User: The target is the bacterial small ribosomal subunit protein bS6: MERKYEGCFLLKTELTDEENEQEISFIEGQISNNGGKIVNNEIWGKKYLAYPIKKKTEAFYYFVYFTALPDSLALITEGLRRRENILRYLFLQRKRFPDLEKKEQV
The starting binder is a nanobody, numbered sequentially along its chain: EVQLQASGGGLVQAGGSLRLSCAASRSISKLYASGWYRQAPGKQRELVASITRFGNTNYPDSVKGRFAISRDNAENTVYLQMNSLKPEDTAVYYCNTISLSGREFWGQGTQVTVSS

The two are predicted to dock like this:
Amino acid sequence: MERKYEGCFLLKTELTDEENEQEISFIEGQISNNGGKIVNNEIWGKKYLAYPIKKKTEAFYYFVYFTALPDSLALITEGLRRRENILRYLFLQRKRFPDLEKKEQV
Amino acid sequence: EVQLQASGGGLVQAGGSLRLSCAASRSISKLYASGWYRQAPGKQRELVASITRFGNTNYPDSVKGRFAISRDNAENTVYLQMNSLKPEDTAVYYCNTISLSGREFWGQGTQVTVSS
Repeated sequence: MERKYEGCFLLKTELTDEENEQEISFIEGQISNNGGKIVNNEIWGKKYLAYPIKKKTEAFYYFVYFTALPDSLALITEGLRRRENILRYLFLQRKRFPDLEKKEQV
Repeated sequence: EVQLQASGGGLVQAGGSLRLSCAASRSISKLYASGWYRQAPGKQRELVASITRFGNTNYPDSVKGRFAISRDNAENTVYLQMNSLKPEDTAVYYCNTISLSGREFWGQGTQVTVSS
């Protein structure tokens, strides 16, 4: 019934720390306020893109791992398209969440 | 900027317990992660516990089952409960946080000394 999702968000890299945190808080709010339950997240930071997106060659990568009903995704994505600082987002259904313990030790 | 104040260290006999506190200058519910590290003389600083803002914890095998990290978002404080202390746990303990933009902030150390 509920499914496991990975949300991958690419943000502009020229954001101030405050703007970056505001976008992340908005993303998480969209999930939490619309029937999702966030179980973890992961910051990859600035990475080069394999090809340009909206004329940008790099993005700030943010991952969020959450459970939700499939029908809730439409509600969760409401408003994300209006956020100019979010270059792209993708949700993938997962069988299990990744083991983040190894990555946090770096 | 996040300012961190670590406290709660001291002298304790082997087998005893201590609780360390790390008070933060801004809301810890808005930080990516918090952690406790330790450094004994002549050794490298090592992670002893971490907790993400969603409550996921990580411990190295050397302390797993004996140490527990927790947080109190209302008090902006991260705790490390250390049980069954051993002389090898003697070290300076440091707390840190990582912001949502990936920046790391570190507190001053607090000394923990475990007598045999």
Where do they meet?

Advisor: The site spans a target helix carrying Asp17, Asn20, Glu21, Ile24 and Glu28, strand residues from Ile38 to Gly45, and the tail around Glu101. All structures and effects on binding here are computed from predictions of the interface, not measured. Each variant is compared with the working design, the best so far.

User: The binder's Leu100, in CDR3, rests against the target's Glu21 and Ile24. What's the likely effect of L100V?

Advisor: Likely a loss in binding. The variant cannot be placed reliably on the target; valine may be too short to reach the helix.

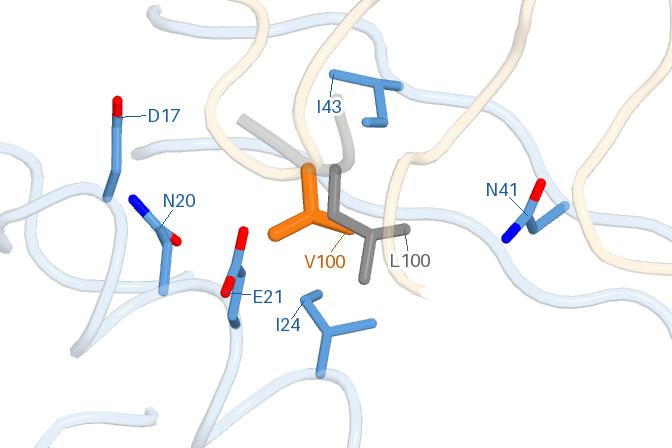
L100V near the target's Glu21 and Ile24, with the old side chain gray, the new one orange and target residues blue. Only one of the repeated predictions is pictured each time, with dashes for its possible hydrogen bonds; the discussion ignores those that don't recur across predictions.

User: Characterise L100Y together with N58K, in CDR2, where asparagine touches the target's Glu101.

Advisor: Neutral: predicted binding is about the same, so neither is kept. Tyr100 lies against the target's Ile24, Ile43 and Tyr62 and hydrogen-bonds to Glu28 and Asn41. Lys58 adds a salt bridge to the target's Glu104. These contacts may merely offset the lost packing on Glu21.

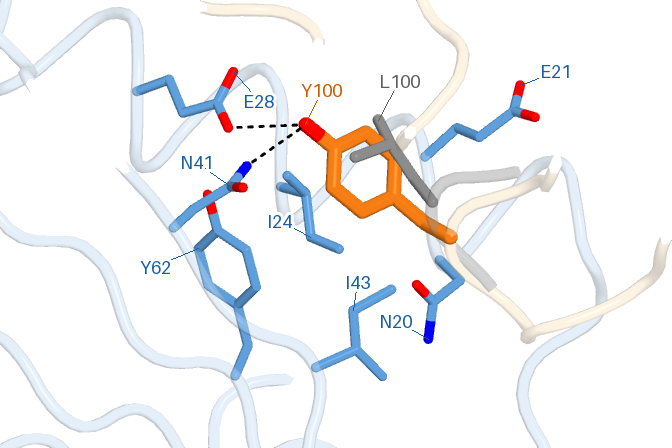
L100Y with the target's Ile24, Glu28, Asn41, Ile43 and Tyr62.

User: The binder's Tyr32, in CDR1, lies along the target's Asn41, Glu42 and Ile43. Does Y32P strengthen the hold?

Advisor: No, predicted binding gets weaker, and no dependable pose emerges. Proline removes the aromatic ring and constrains the backbone; either could hurt.

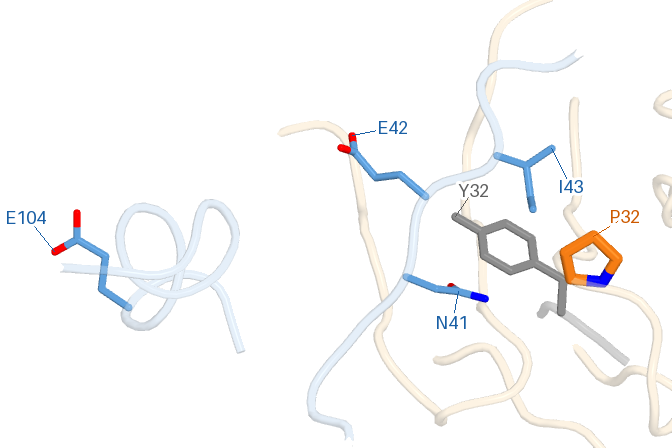
Y32P with the target's Asn41, Glu42 and Ile43.

User: What's the likely effect of S29F with R103E? The binder's Ser29 has no stable contact, while Arg103 in CDR3 forms a salt bridge with the target's Asp17.

Advisor: Likely a loss in binding, with the pose left uncertain. Glutamate would put a negative charge near Asp17, a plausible cause, though Phe29 could contribute.

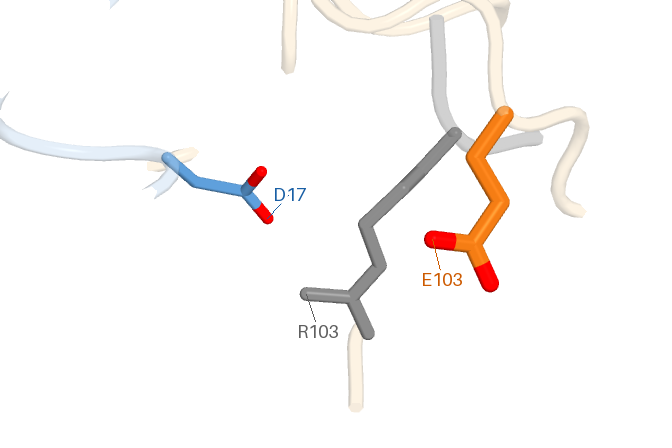
R103E with the target's Asp17.

User: Characterise T52N with N58K, both in CDR2. Thr52 grazes the target's Asn40, and Asn58 touches its Glu101.

Advisor: Favourable: predicted binding improves, and both enter the working design. Asn52 hydrogen-bonds to Asn40, while Lys58 stays against Glu101. An amide partner for Asn40 and a positive charge near the acidic tail both make sense, but their shares cannot be separated.

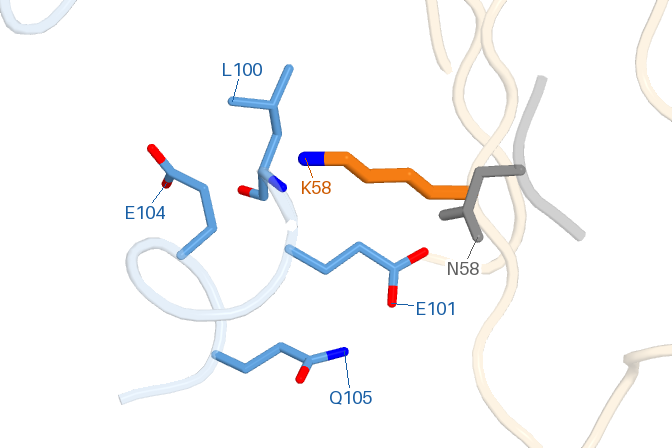
N58K with the target's Leu100, Glu101, Glu104 and Gln105.

User: Besides its packing, the binder's Tyr32 now hydrogen-bonds to the backbone of the target's Ile43. Does Y32W tighten binding?

Advisor: No, predicted binding gets much weaker, and the placement is unreliable. Tryptophan is bulkier and lacks the hydroxyl, so an aromatic ring alone seems insufficient.

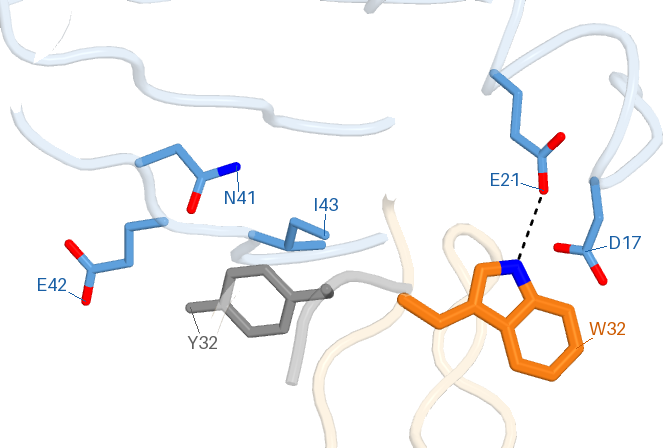
Y32W with the target's Asn41, Glu42 and Ile43.

User: What's the likely effect of Y32G, removing that same side chain from the strand?

Advisor: Likely a loss in binding. Gly32 makes no lasting contact, which suggests the tyrosine's packing and hydrogen bond were useful.

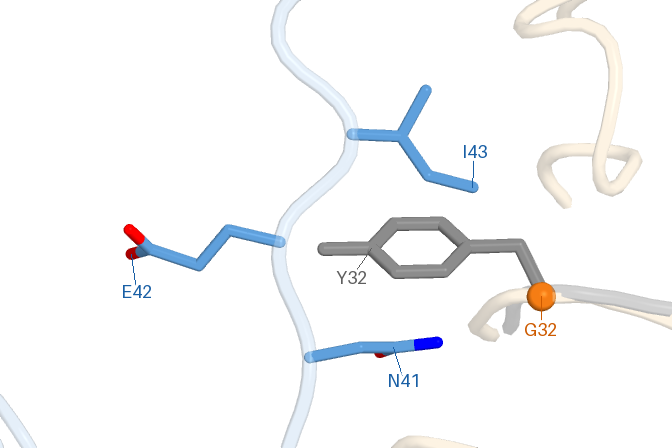
Y32G with the target's Asn41, Glu42 and Ile43.

User: Characterise Y32F with R103S, changing the binder's contacts with the Asn41–Ile43 stretch and with Asp17.

Advisor: Strongly unfavourable: predicted binding suffers greatly, with no trustworthy pose. Phenylalanine lacks the hydroxyl and serine cannot form a salt bridge. Either loss, or both, could be responsible.

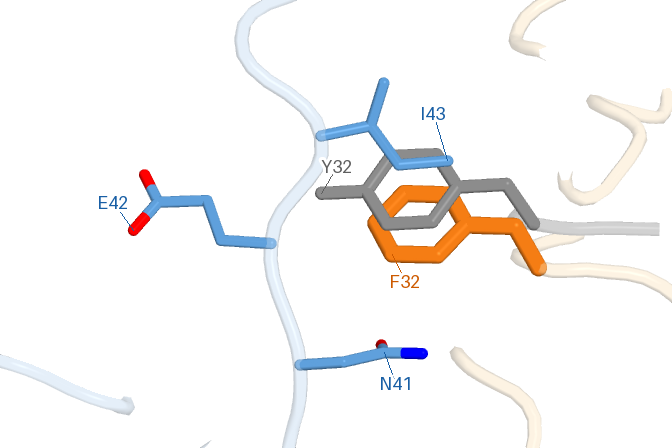
Y32F with the target's Asn41, Glu42 and Ile43.

User: The binder's Leu31, in CDR1, has no consistent contact with the target. Does L31F strengthen the hold?

Advisor: Yes, it strengthens predicted binding and joins the working design. Phe31 makes no consistent contact either, so the contacts don't explain the gain. It might steady the loop carrying Tyr32.

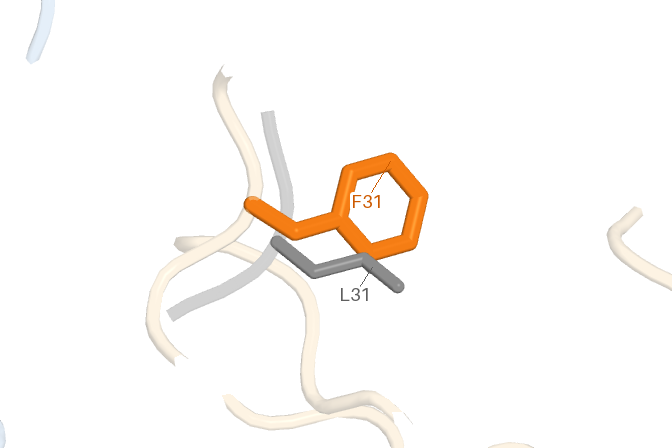
L31F, with no target residue close enough to be drawn.

User: What's the likely effect of N52D with L100S? The binder's Asn52 now hydrogen-bonds to the target's Asn40 and Glu101, and its Leu100 sits on Glu21 and Ile24.

Advisor: Likely a large loss in binding. Asp52 only brushes Asn40, and Ser100 hydrogen-bonds to Asn20 and touches Glu21 but leaves Ile24. The binder shifts, losing Tyr32's bond to Ile43, Phe54's packing on Val39 and Asn56's bond to Asn40. An acid near Glu101 and the missing hydrophobic bulk may both contribute.

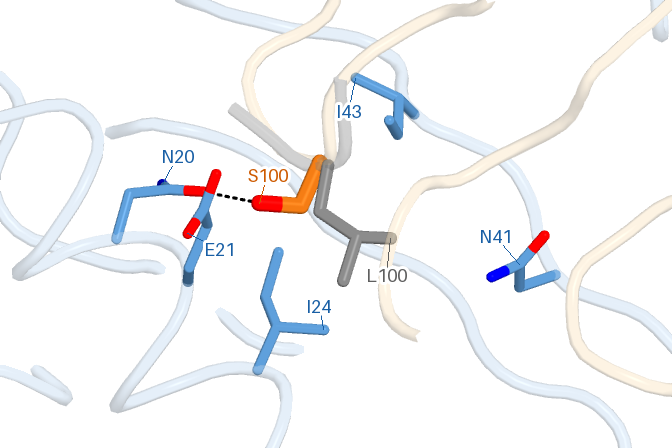
L100S with the target's Asn20, Glu21 and Ile24.

User: The binder's Phe54, in CDR2, covers the target's Ile38, Val39, Asn40 and Asn41. Characterise F54L.

Advisor: Unfavourable: predicted binding suffers. Leu54 reaches only Asn40 and Asn41, although the binder's Asn56 gains packing on Asn40. The broad, flat ring probably covers this strand better than a branched chain.

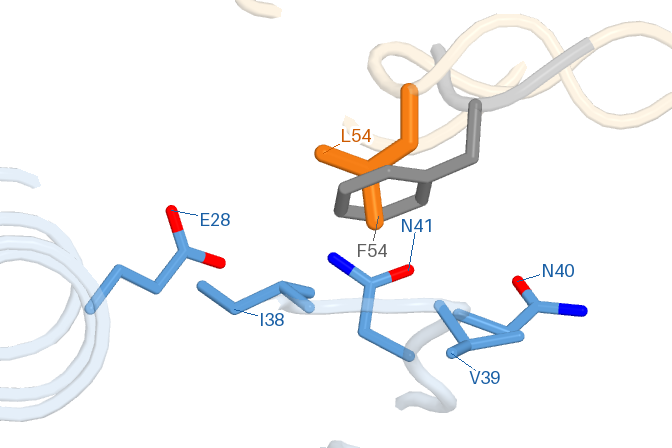
F54L with the target's Ile38, Val39, Asn40 and Asn41.

User: Does S34T strengthen binding? This CDR1 serine makes no regular contact with the target.

Advisor: No, predicted binding stays roughly where it was, and serine remains. Thr34 makes no regular contact either, so its extra methyl group appears to matter little.

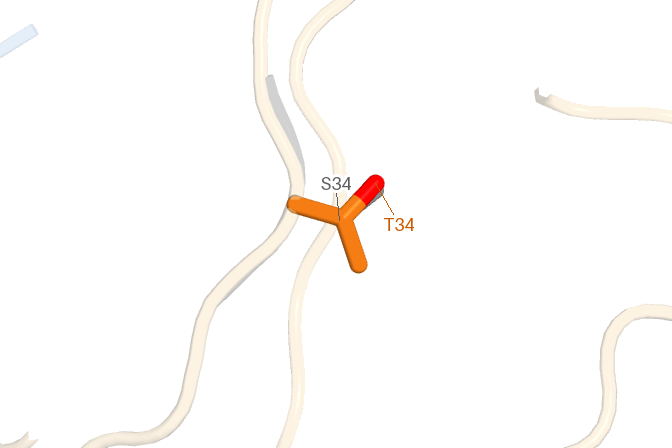
S34T, with no target residue near enough to be drawn.

User: What's the likely effect of K58G with R103F? The binder's Lys58 touches the target's Glu101, and Arg103 pairs with Asp17.

Advisor: Likely a loss in binding. Gly58 scarcely reaches Glu101, and Phe103 touches Asp17 without a salt bridge. The pose moves, and the binder's Ser101 stops packing on Asn20. Both replacements remove positive charge facing an acid, which may explain the result.

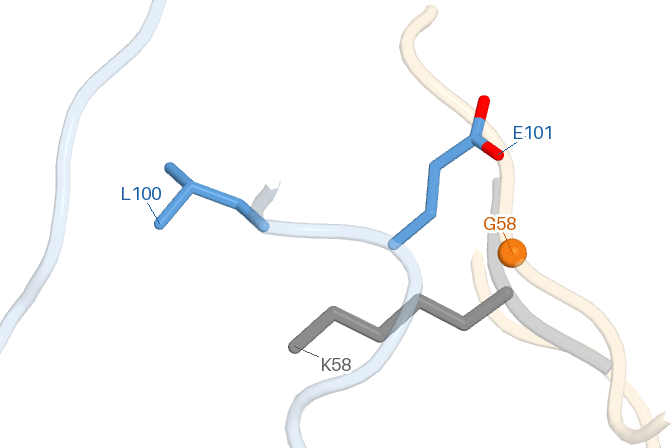
K58G with the target's Leu100 and Glu101.

User: Characterise R53K with S101D. The binder's Arg53 forms a salt bridge with the target's Glu28, while Ser101 hydrogen-bonds to Asp17 and touches Asn20.

Advisor: Strongly unfavourable: predicted binding drops sharply. Lys53 keeps the salt bridge, but Asp101 brings its negative charge close to Asp17, and the binder shifts. Repulsion is the likelier cause, though the lysine is not tested alone.

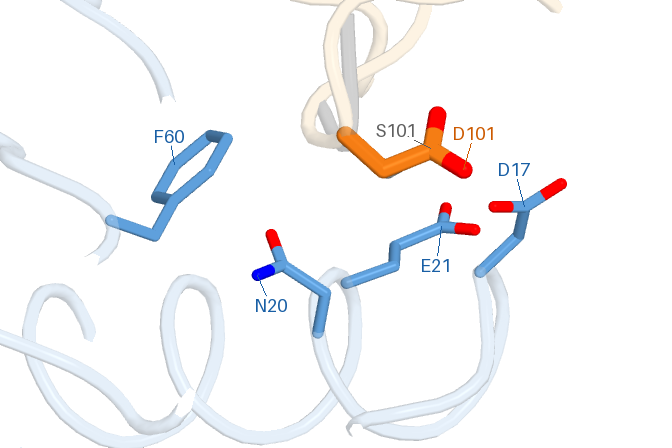
S101D with the target's Asp17, Asn20 and Glu21.

User: Does Y59W with G102L strengthen the hold? Tyr59 in CDR2 has no stable contact, and Gly102 in CDR3 just skims the target's Ile43.

Advisor: Yes, the pair strengthens predicted binding, and the working design takes both. Leu102 packs against Ile43 and Trp59 grazes the target's Gln105, while the binder's Ser101 loses its packing on Asn20. Covering the hydrophobic Ile43 is a plausible source of the gain, but neither replacement is isolated.

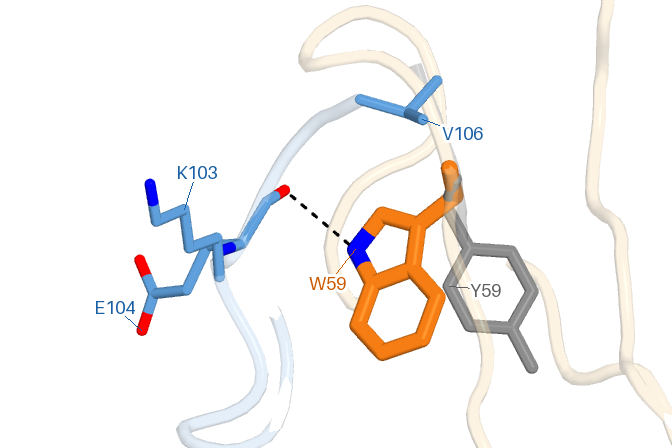
Y59W with the target's Lys103, Glu104 and Val106.

User: What's the likely effect of F54T with S99Q? The binder's Phe54 spans the target's Ile38 to Asn41, and Ser99 in CDR3 lightly touches Glu21.

Advisor: Likely a loss in binding. Thr54 contacts only Asn40, with a hydrogen bond, and Gln99 brushes Asp17. The binder's Trp59 and Ile69 gain contacts with the target's tail, but Tyr32 comes off Asn41. As with F54L, reduced strand coverage may be the cost, although Gln99 could share the blame.

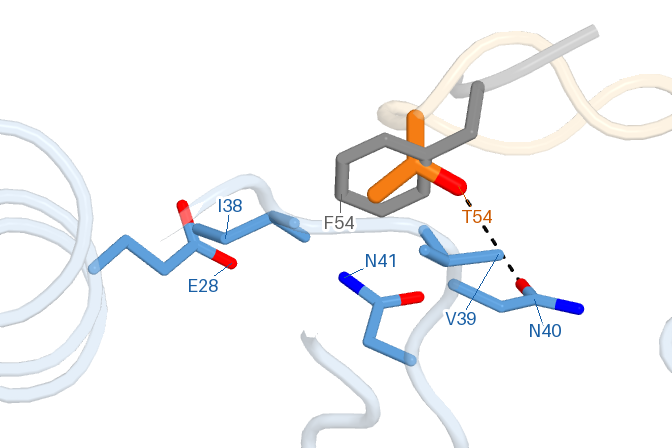
F54T with the target's Ile38, Val39, Asn40 and Asn41.

User: Characterise W59S with S101K. The binder's Trp59 grazes the target's Gln105, and Ser101 hydrogen-bonds to Asn20 and the backbone of Asp17.

Advisor: Neutral: predicted binding is essentially unaltered, and neither is adopted. Ser59 has no lasting contact. In a shifted pose, Lys101 lies against Asp17 and Asn20 and hydrogen-bonds to the backbones of the target's Thr13 and Leu15. Both replacements may be tolerated, or their effects may cancel.

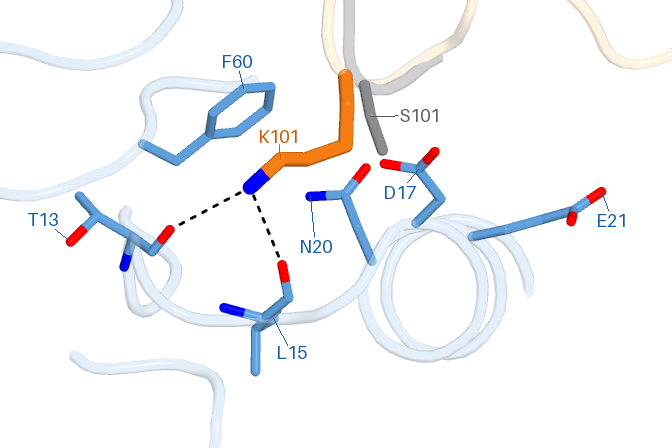
S101K with the target's Thr13, Leu15, Asp17 and Asn20.

User: Which design comes out best overall?

Advisor: The one carrying L31F, T52N, N58K, Y59W and G102L: EVQLQASGGGLVQAGGSLRLSCAASRSISKFYASGWYRQAPGKQRELVASINRFGNTKWPDSVKGRFAISRDNAENTVYLQMNSLKPEDTAVYYCNTISLSLREFWGQGTQVTVSS
Its predicted binding is far better than the start's, though confidence in the modelled interface is only moderate.

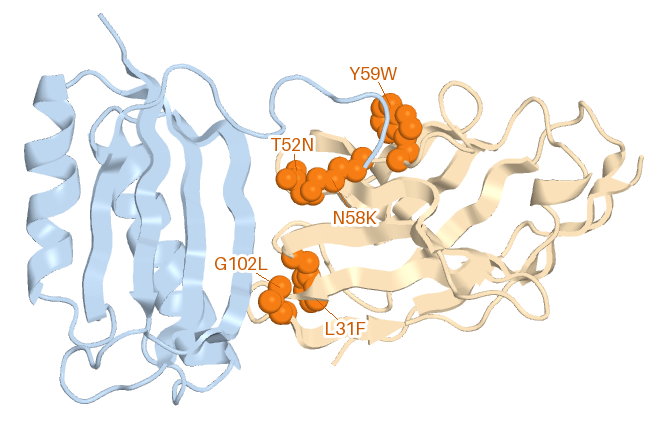
The final complex, with the target pale blue, the binder pale orange and side chains that differ from the start as orange spheres.

User: So what does this target want from a binder?

Advisor: On the target's strands, the predictions favour the binder's Tyr32 along Asn41 to Ile43, with its backbone hydrogen bond, and the broad ring of Phe54 over Ile38 to Asn41. The amides of Asn52 and Asn56 suit the target's Asn40, and the hydrophobic Leu102 suits its Ile43.

On the helix, they favour a sizeable side chain such as Leu100 against Ile24, a hydrogen-bonding residue such as Ser101 by Asn20, and positive charges from Arg53 and Arg103 facing Glu28 and Asp17. Near the target's tail, Lys58 and Trp59 belong to favoured pairs, while Phe31 is predicted to help without a steady contact.

They argue against replacing the binder's Tyr32 or shrinking its Phe54 or Leu100. Less certainly, since the evidence comes from paired replacements, they disfavour giving up Arg103 or putting acids at binder positions 52, 101 or 103, close to the target's own negative charges.